# Designing a nanobody against the copper-binding protein CopC

The target is the methionine-rich copper-binding protein CopC from Sphingomonadaceae.

Target sequence: MRSLISALATTTLIVAAPALAHPKLLASTPAANATVKPLAKVELSFSEALVARLSTAQLVMTGMPGMADHPAMPMQGRVAIGPDGKSLVVTFARPLAAGSYRLSYQVVSADTHKVEGAIEFKVR

Starting nanobody, numbered sequentially rather than by an antibody scheme: DVQLQESGGGLVQAGGSLRLSCAASGSILSFYSIGWWRQAPGKEREFVARIVNGVKTELADSVKGRFTISIDSAENTLALQMNRLKPEDTAVYYCFAFDGWPYWGQGTQVTVSS

Computed backbone of the complex, before any changes:
């Protein structure tokens, strides 16, 4: 006669953990693909709180009127987290010159998720 | 404001050499980059050569092996040594500096005759 096996009924409690969300870009000033007047600040608003030490951005001037073969021209700016903890703010000592720009960013949320992206805009 | 003054342009025979100079009103080493752009008749300005952070040189493919860019920190000047010049090198040559903002010189004419 075959062995007595005690069946332990394992009650598996499936607790739905909160879905870990990557930070999403919600808005930018200037808006992506906008043409704006000279400004000294670019602001990116995200869906989650950001870690300042792990979040960065670089602005590059990609073109100027009347120029061909434009090599990269990184703009020197100061990167900070805005008062709401969810915005990446890049400030410049002078208003940006007329031209085409690309802002590349790498942000890390407080729950350690990383997102990369870019926006483009023009100054006239 | 930053002021840039080019000198050394002129007329030269094909195969010849010319040395351009650019004097800056502020410290030349304080710029992110300083270099040379040129504009031939009927064309847009095009990149020739630059020095980035005072140490890294970059040259356009059309001038590699023929042109050399350097900084004289004692004289606070940028130089472009142009060797084996071709008629295609005929242009106005502009000194250009960038510190997060663009600055242009007035330009100096280089004419290469065949």
């Amino acid at each position: 006669m075959r062995s007595l096996i005690s069946a332990l009924a394992t009650t598996t409690l499936i607790v739905a953990a909160p879905a870990l969300a990557h930070p999403k870009l919600l808005a930018s000033t200037p808006a992506a693909n906008a043409t704006v007047k000279p400004l000294a600040k670019v602001e990116l608003s995200f869906s989650e709180a950001l870690v300042a030490r792990l979040s960065t951005a670089q602005l590059v001037m990609t073109g100027m009127p009347g120029m061909a073969d434009h090599p990269a021209m990184p703009m020197q700016g100061r990167v900070a987290i805005g008062p709401d903890g969810k915005s990446l703010v890049v400030t410049f000592a002078r208003p940006l010159a007329a031209g085409s720009y690309r802002l590349s960013y790498q942000v890390v949320s407080a729950d350690t998720h990383k997102v990369e992206g870019a926006i483009e805009f023009k100054v006239r | 404001d930053v002021q840039l003054q080019e000198s050394g342009g002129g007329l030269v025979q094909a195969g010849g050499s010319l040395r351009l100079s650019c004097a800056a009103s502020g410290s030349i080493l304080s710029f992110y980059s300083i270099g040379w752009w040129r504009q031939a008749p009927g064309k847009e300005r095009e990149f020739v050569a630059r020095i980035v952070n005072g140490v890294k040189t970059e040259l356009a493919d059309s001038v590699k092996g023929r042109f050399t860019i350097s900084i004289d920190s004692a004289e606070n000047t940028l130089a472009l040594q142009m060797n084996r010049l071709k008629p295609e090198d005929t242009a106005v040559y502009y000194c250009f500096a960038f510190d997060g903002w663009p600055y242009w010189g007035q330009g100096t004419q280089v004419t290469v005759s065949s």

All structures and binding outcomes here come from computation, and none has been measured.

## 1. Positions 98, 100, 102 and 103

Problem: In the binder's CDR3, F98 rests on target M61, M73 and M75, G100 grazes M75, P102 meets M64 and A97, and Y103 hydrogen-bonds to R94. What does F98->Q/G100->T/P102->M/Y103->S do?

Solution: It is expected to reduce affinity, and no reliable binding mode emerges. Removing an aromatic ring from among methionines may cost nonpolar packing, though the other changes could contribute. The starting design remains the parent.

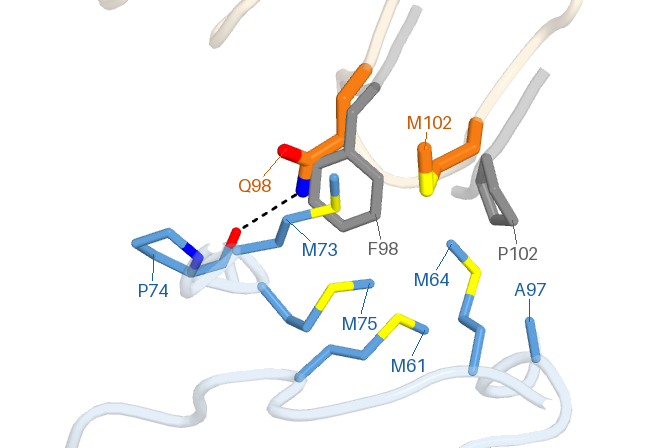
P102->M and F98->Q near target M61, M64, M73 and M75, with old side chains gray, new ones orange and target residues blue. Throughout, dashed lines are the polar contacts of just the one model drawn; the text goes by what most predictions agree on, which may be fewer bonds.

## 2. Positions 96 and 98

Problem: Binder F96 lies against target M64 and M73, beside F98 and its methionines. How does F96->S/F98->K fare?

Solution: This mutant is predicted to destabilize the complex severely and cannot be placed with confidence. Methionine's flexible, polarizable side chain suits aromatic rings, and a small hydroxyl and a charged amine are probably poor substitutes. The parent stays.

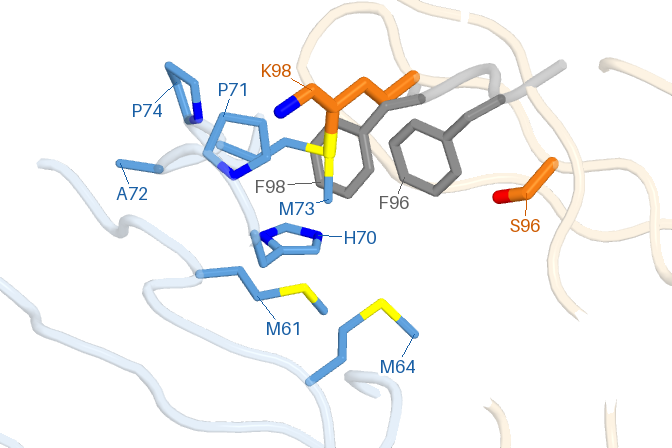
F96->S and F98->K near target M61, M64 and M73.

## 3. Positions 33 and 102

Problem: Binder S33, in CDR1, has no consistent partner, while P102 touches target M64 and A97. What follows from S33->T/P102->Y?

Solution: The pair is expected to enhance affinity and becomes the parent. T33 reaches target M73. Y102 keeps proline's partners, adds M61 and hydrogen-bonds to the backbone of A98. Nearby, binder Y32 trades target P74 for Q76, and framework W37 loses M67 and P71. Tyrosine's combination of ring and hydroxyl plausibly helps, although neither change is tested alone.

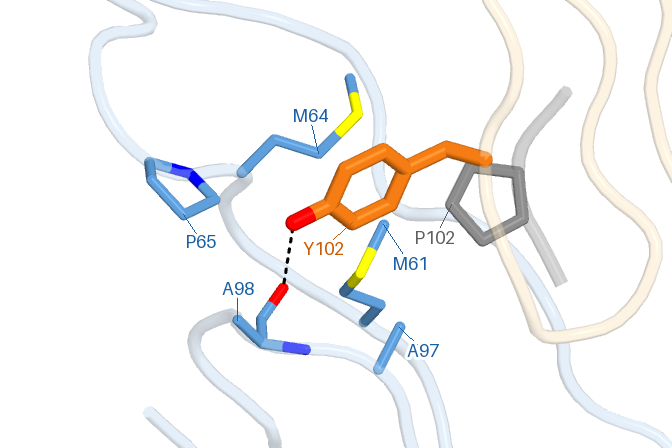
P102->Y with target M61, M64, P65, A97 and A98.

## 4. Positions 32, 33, 50 and 58

Problem: Binder Y32 contacts target M75 and Q76, and T33 contacts M73. In CDR2, R50 lies on target P71 and hydrogen-bonds to the A72 backbone, while E58 brushes P71. What about Y32->R/T33->S/R50->W/E58->N?

Solution: The combination is predicted to be strongly deleterious, yielding no dependable pose, and is dropped. Bulky tryptophan might crowd the target loop around P71, but the cause cannot be singled out.

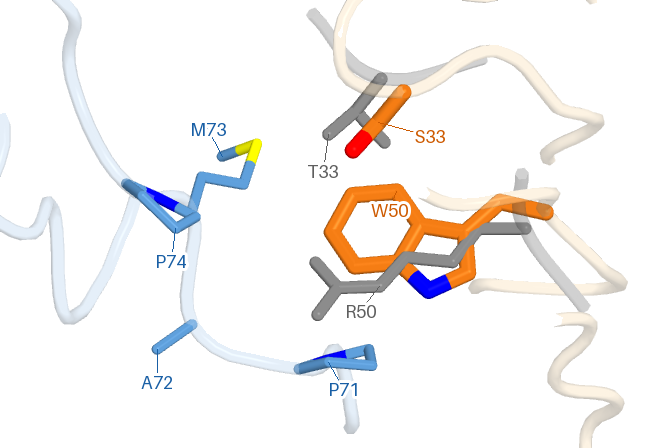
R50->W and T33->S beside target P71, A72, M73 and P74.

## 5. Positions 32, 58, 98 and 103

Problem: Binder Y32 covers target M75 and Q76, E58 skims P71, F98 sits among methionines and Y103 bonds to R94. How does Y32->Q/E58->K/F98->Y/Y103->H compare with the parent?

Solution: It is expected to reduce affinity sharply, with no credible placement, so the parent stands. Tyrosine at 98 keeps the ring but may bury a hydroxyl without a partner. The accompanying changes leave that uncertain.

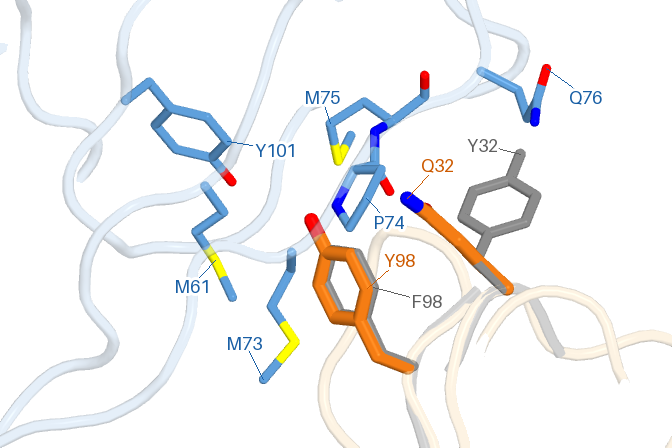
F98->Y and Y32->Q, laid onto the parent's pose, near target M61, M73, M75 and Q76.

## 6. Positions 100 and 102

Problem: Binder G100 lightly touches target M75 and A97. Y102 meets target M61, M64 and A97 and bonds to the A98 backbone. What is the effect of G100->F/Y102->I?

Solution: The complex is predicted to be greatly destabilized, and its geometry is unresolved. Isoleucine cannot supply tyrosine's ring or hydroxyl, and a rigid phenyl group at 100 may be hard to accommodate. Neither change is kept.

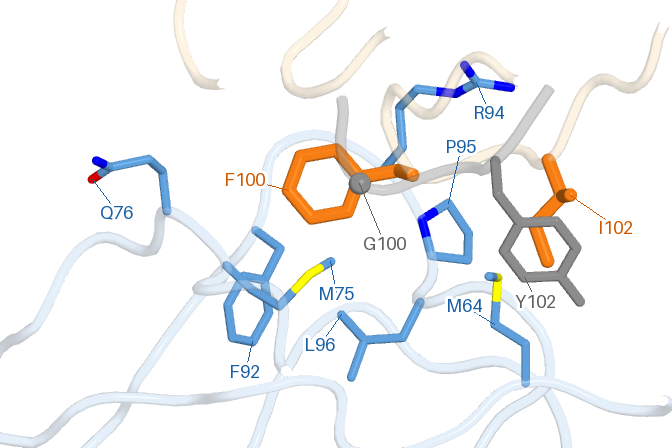
Y102->I and G100->F near target M64, M75, F92 and R94.

## 7. Positions 50 and 58

Problem: Binder R50 lies on target P71 and bonds to the A72 backbone, and E58 only just reaches P71. What does R50->F/E58->D bring?

Solution: This mutant is expected to enhance affinity greatly and is the new parent. F50 gives up the hydrogen bond but packs against target H70, P71 and M73, while D58 settles on P71. In the binder's framework, F47 gains target H70, and W37 exchanges M73 for M64 and M67. This largely nonpolar loop seems to prefer a hydrophobic side chain to arginine, though D58 may share the credit.

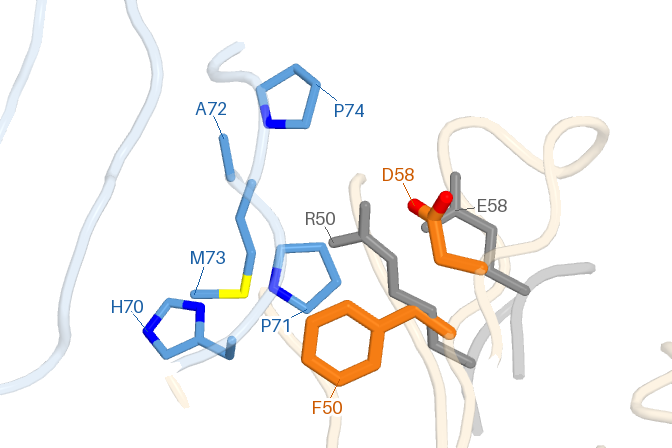
R50->F and E58->D beside target H70, P71 and M73.

## 8. Positions 32, 96, 98 and 101

Problem: Binder Y32 touches target M75 and Q76, and F96 and F98 face the methionines. W101 lies on target R94 and A97 and bonds to the P95 backbone. Where does Y32->F/F96->D/F98->Y/W101->N lead?

Solution: It is predicted to be highly deleterious, without a trustworthy pose, and is set aside. Burying aspartate against methionines would strip water from a charge with nothing to compensate, making it a likely contributor.

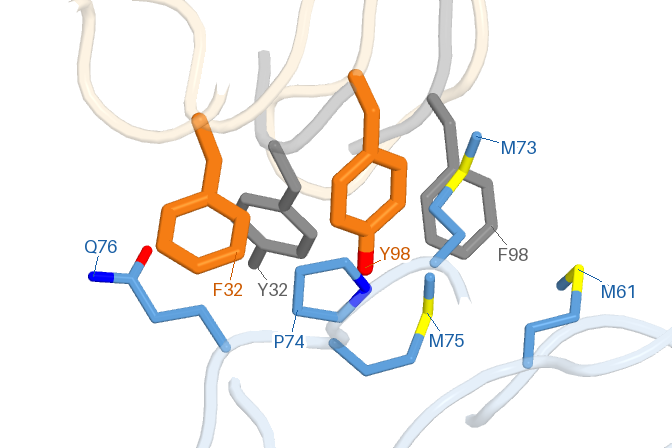
F98->Y and Y32->F near target M61, M73, M75 and Q76.

## 9. Positions 33, 96, 98 and 103

Problem: Binder T33, F96 and F98 all meet target M73, and Y103 bonds to target R94. What happens with T33->R/F96->Y/F98->W/Y103->S?

Solution: Affinity is expected to fall steeply, and no convincing complex forms. Positions 96 and 98 stay aromatic, but every side chain changed around target M73 grows, so crowding is a reasonable guess. The parent is retained.

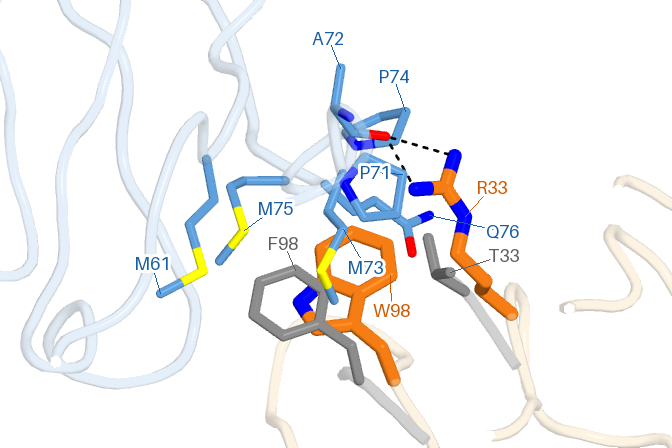
F98->W and T33->R near target M61, M73 and M75.

## 10. Positions 33, 54, 101 and 102

Problem: Binder T33 touches target M73, and G54 has no regular contact. W101 and Y102 span target M61, M64, R94 and A97, bonding to the P95 and A98 backbones. How does T33->N/G54->T/W101->A/Y102->P fare?

Solution: The mutant is predicted to destabilize the complex markedly and is discarded. A101 and P102 merely graze target A97, and T54 stays clear. N33 keeps target M73 and bonds to the P74 backbone, and binder G100 gains a backbone bond with target A97. These bonds apparently cannot make up for the lost aromatic packing, especially as binder F47 and F50 also release target H70.

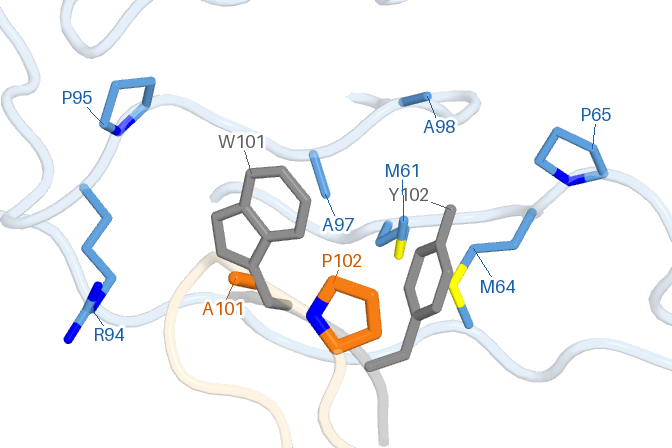
Y102->P and W101->A near target M61, M64, R94 and A97.

## 11. Positions 33 and 50

Problem: Binder T33 rests on target M73, and F50 on H70, P71 and M73. What does T33->S/F50->M do?

Solution: It is predicted to be neutral, and the parent stays. S33 still touches target M73. M50 holds target P71 and M73 but not H70, and binder W37 loses target M67. Position 50 therefore seems to need nonpolar bulk more than a ring, and threonine's methyl group at 33 looks dispensable.

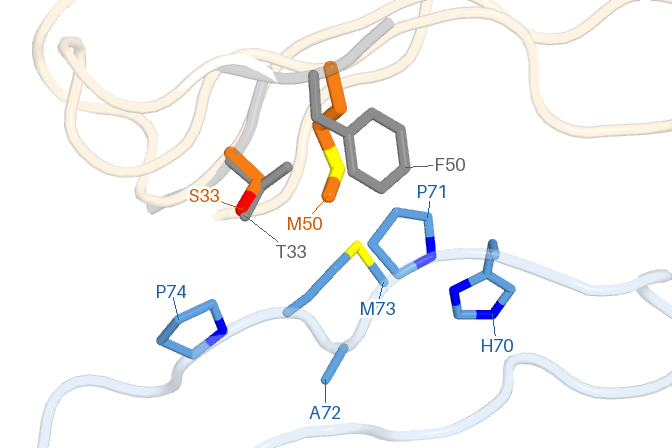
F50->M and T33->S beside target H70, P71 and M73.

## 12. Positions 50 and 96

Problem: Binder F50 covers target H70, P71 and M73, while F96 contacts M64 and M73. What is the result of F50->E/F96->I?

Solution: A large loss of affinity is expected, with the binder's position left uncertain. Glutamate brings charge to a site that accepts phenylalanine and methionine, and branched isoleucine may fit poorly where a flat ring lay. The mutant is not kept.

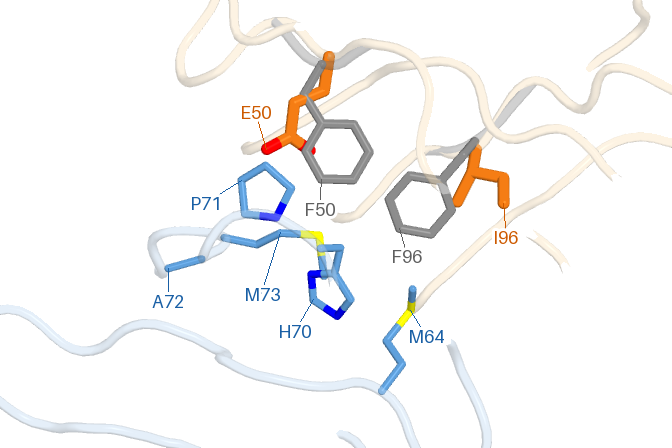
F50->E and F96->I, laid onto the parent's pose, near target M64, H70, P71 and M73.

## 13. Positions 32, 100, 102 and 103

Problem: Binder Y32 meets target M75 and Q76, G100 brushes M75 and A97, Y102 engages M61, M64, A97 and A98, and Y103 bonds to R94. What about Y32->R/G100->N/Y102->R/Y103->R?

Solution: The set is predicted to be severely deleterious, leaving the parent in place. R32 retains only target Q76, R102 only M64, and R103 has no lasting partner. N100 packs against target M75 and Q76 and bonds to the Q76 backbone, but binder D99 loses its salt bridge to target R94. The arginines probably sacrifice packing and add unwelcome positive charge near that residue.

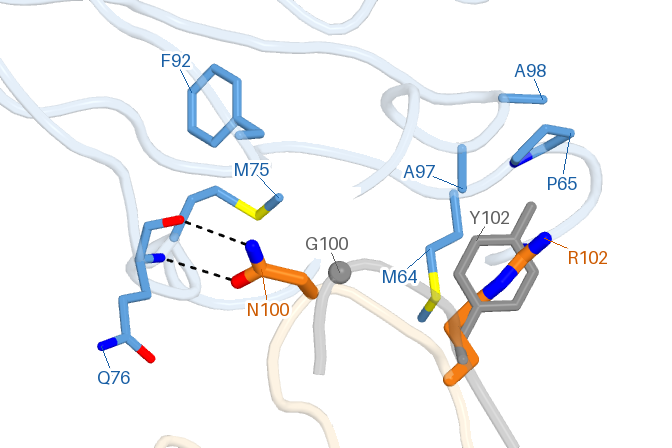
Y102->R and G100->N near target M64, M75, Q76 and A97.

## 14. Positions 53 and 100

Problem: Binder N53 hydrogen-bonds to target Q76, and G100 is at the edge of target M75 and A97. How does N53->I/G100->L compare?

Solution: Affinity is expected to stay about the same, so the parent is unchanged. I53 makes no persistent contact, whereas L100 packs against target M75, F92, A93 and R94. The new packing may offset the lost bond, or both may matter little. Either way, position 100 appears to have room for a side chain.

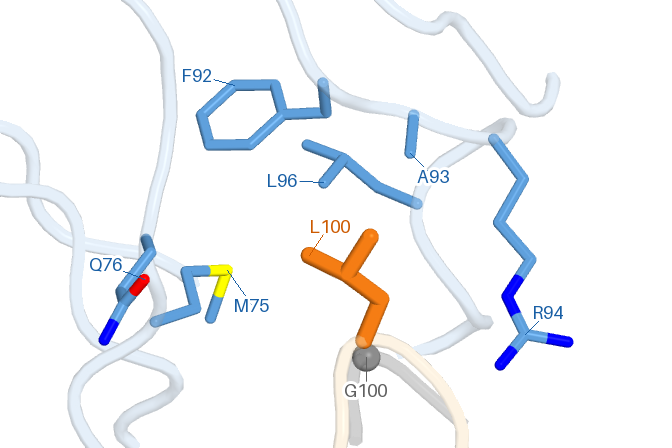
G100->L with target M75, F92, A93 and R94.

## 15. Positions 96 and 99

Problem: Binder F96 lies on target M64 and M73, and D99 forms a salt bridge with target R94. What follows from F96->Y/D99->Y?

Solution: The pair is predicted to destabilize the complex heavily, gives no reliable pose and is dropped. Tyrosine at 99 cannot pair charges with arginine, and at 96 it adds a hydroxyl among methionines. Either could be responsible.

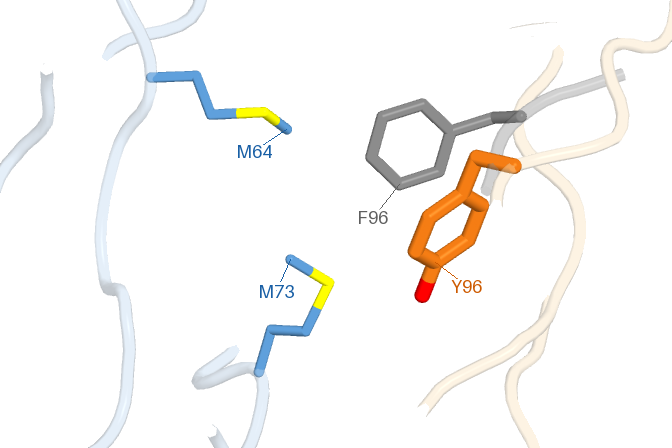
F96->Y beside target M64 and M73.

## 16. Positions 52, 54, 57 and 101

Problem: Binder V52 touches target P74, while G54 and T57 have no steady partners. W101 lies on target R94 and A97 and bonds to the P95 backbone. What does V52->D/G54->S/T57->I/W101->F do?

Solution: It is predicted to be beneficial and is carried forward. D52 stays on target P74, and S54 and I57 remain unengaged. F101 keeps target R94 and A97 but loses the P95 bond. Binder D99 adds a backbone hydrogen bond to target R94, Y32 regains P74, and Y102 trades A97 for P65. The smaller ring may let CDR3 settle more closely, but the contacts do not identify the decisive change.

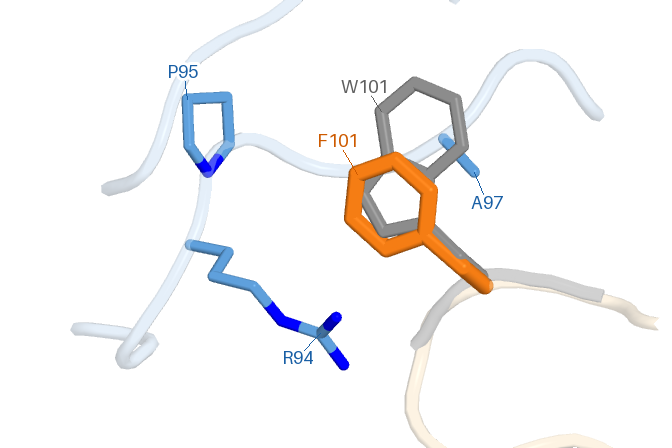
W101->F with target R94, P95 and A97.

## What CopC wants from a binder

Mutant 16 is the best design overall, with a confidently modelled interface and an expected affinity far above the start. It carries S33->T/R50->F/V52->D/G54->S/T57->I/E58->D/W101->F/P102->Y.

Final sequence: DVQLQESGGGLVQAGGSLRLSCAASGSILSFYTIGWWRQAPGKEREFVAFIDNSVKIDLADSVKGRFTISIDSAENTLALQMNRLKPEDTAVYYCFAFDGFYYWGQGTQVTVSS

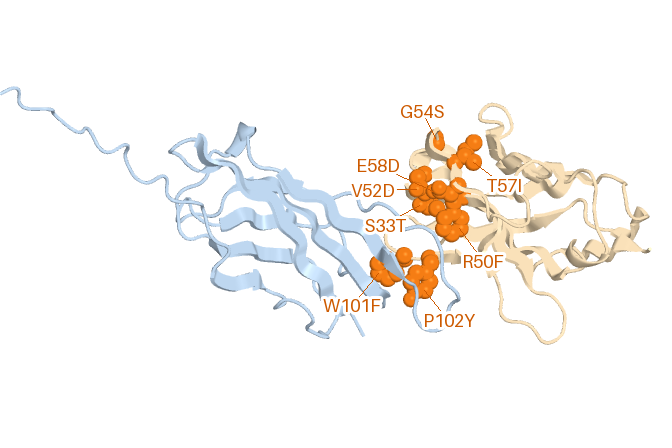
The whole final complex, with the target pale blue, the binder pale orange and side chains that differ from the start as orange spheres.

The predictions favor a mostly aromatic face against the target's methionine-rich loop. Binder F96 and F98 cover target M61, M64, M73 and M75, and every mutant replacing either fares worse, even with another aromatic, though always alongside other changes. Framework W37, R45, F47 and W104 extend the surface over target M64, M67, H70 and P71.

At binder position 50, the predictions favor phenylalanine or methionine against target P71 and M73, with a small residue at 33 and tyrosine at 32. In CDR3, they favor tyrosine at 102 for packing and its bond to the target A98 backbone, a ring at 101 against target R94, and D99 to pair with that arginine.

The predictions weigh against charge at binder positions 50, 96, 98 and 102, extra bulk crowded around target M73, and stripping the rings from 101 and 102. New hydrogen bonds do not appear to repay the loss of that nonpolar packing.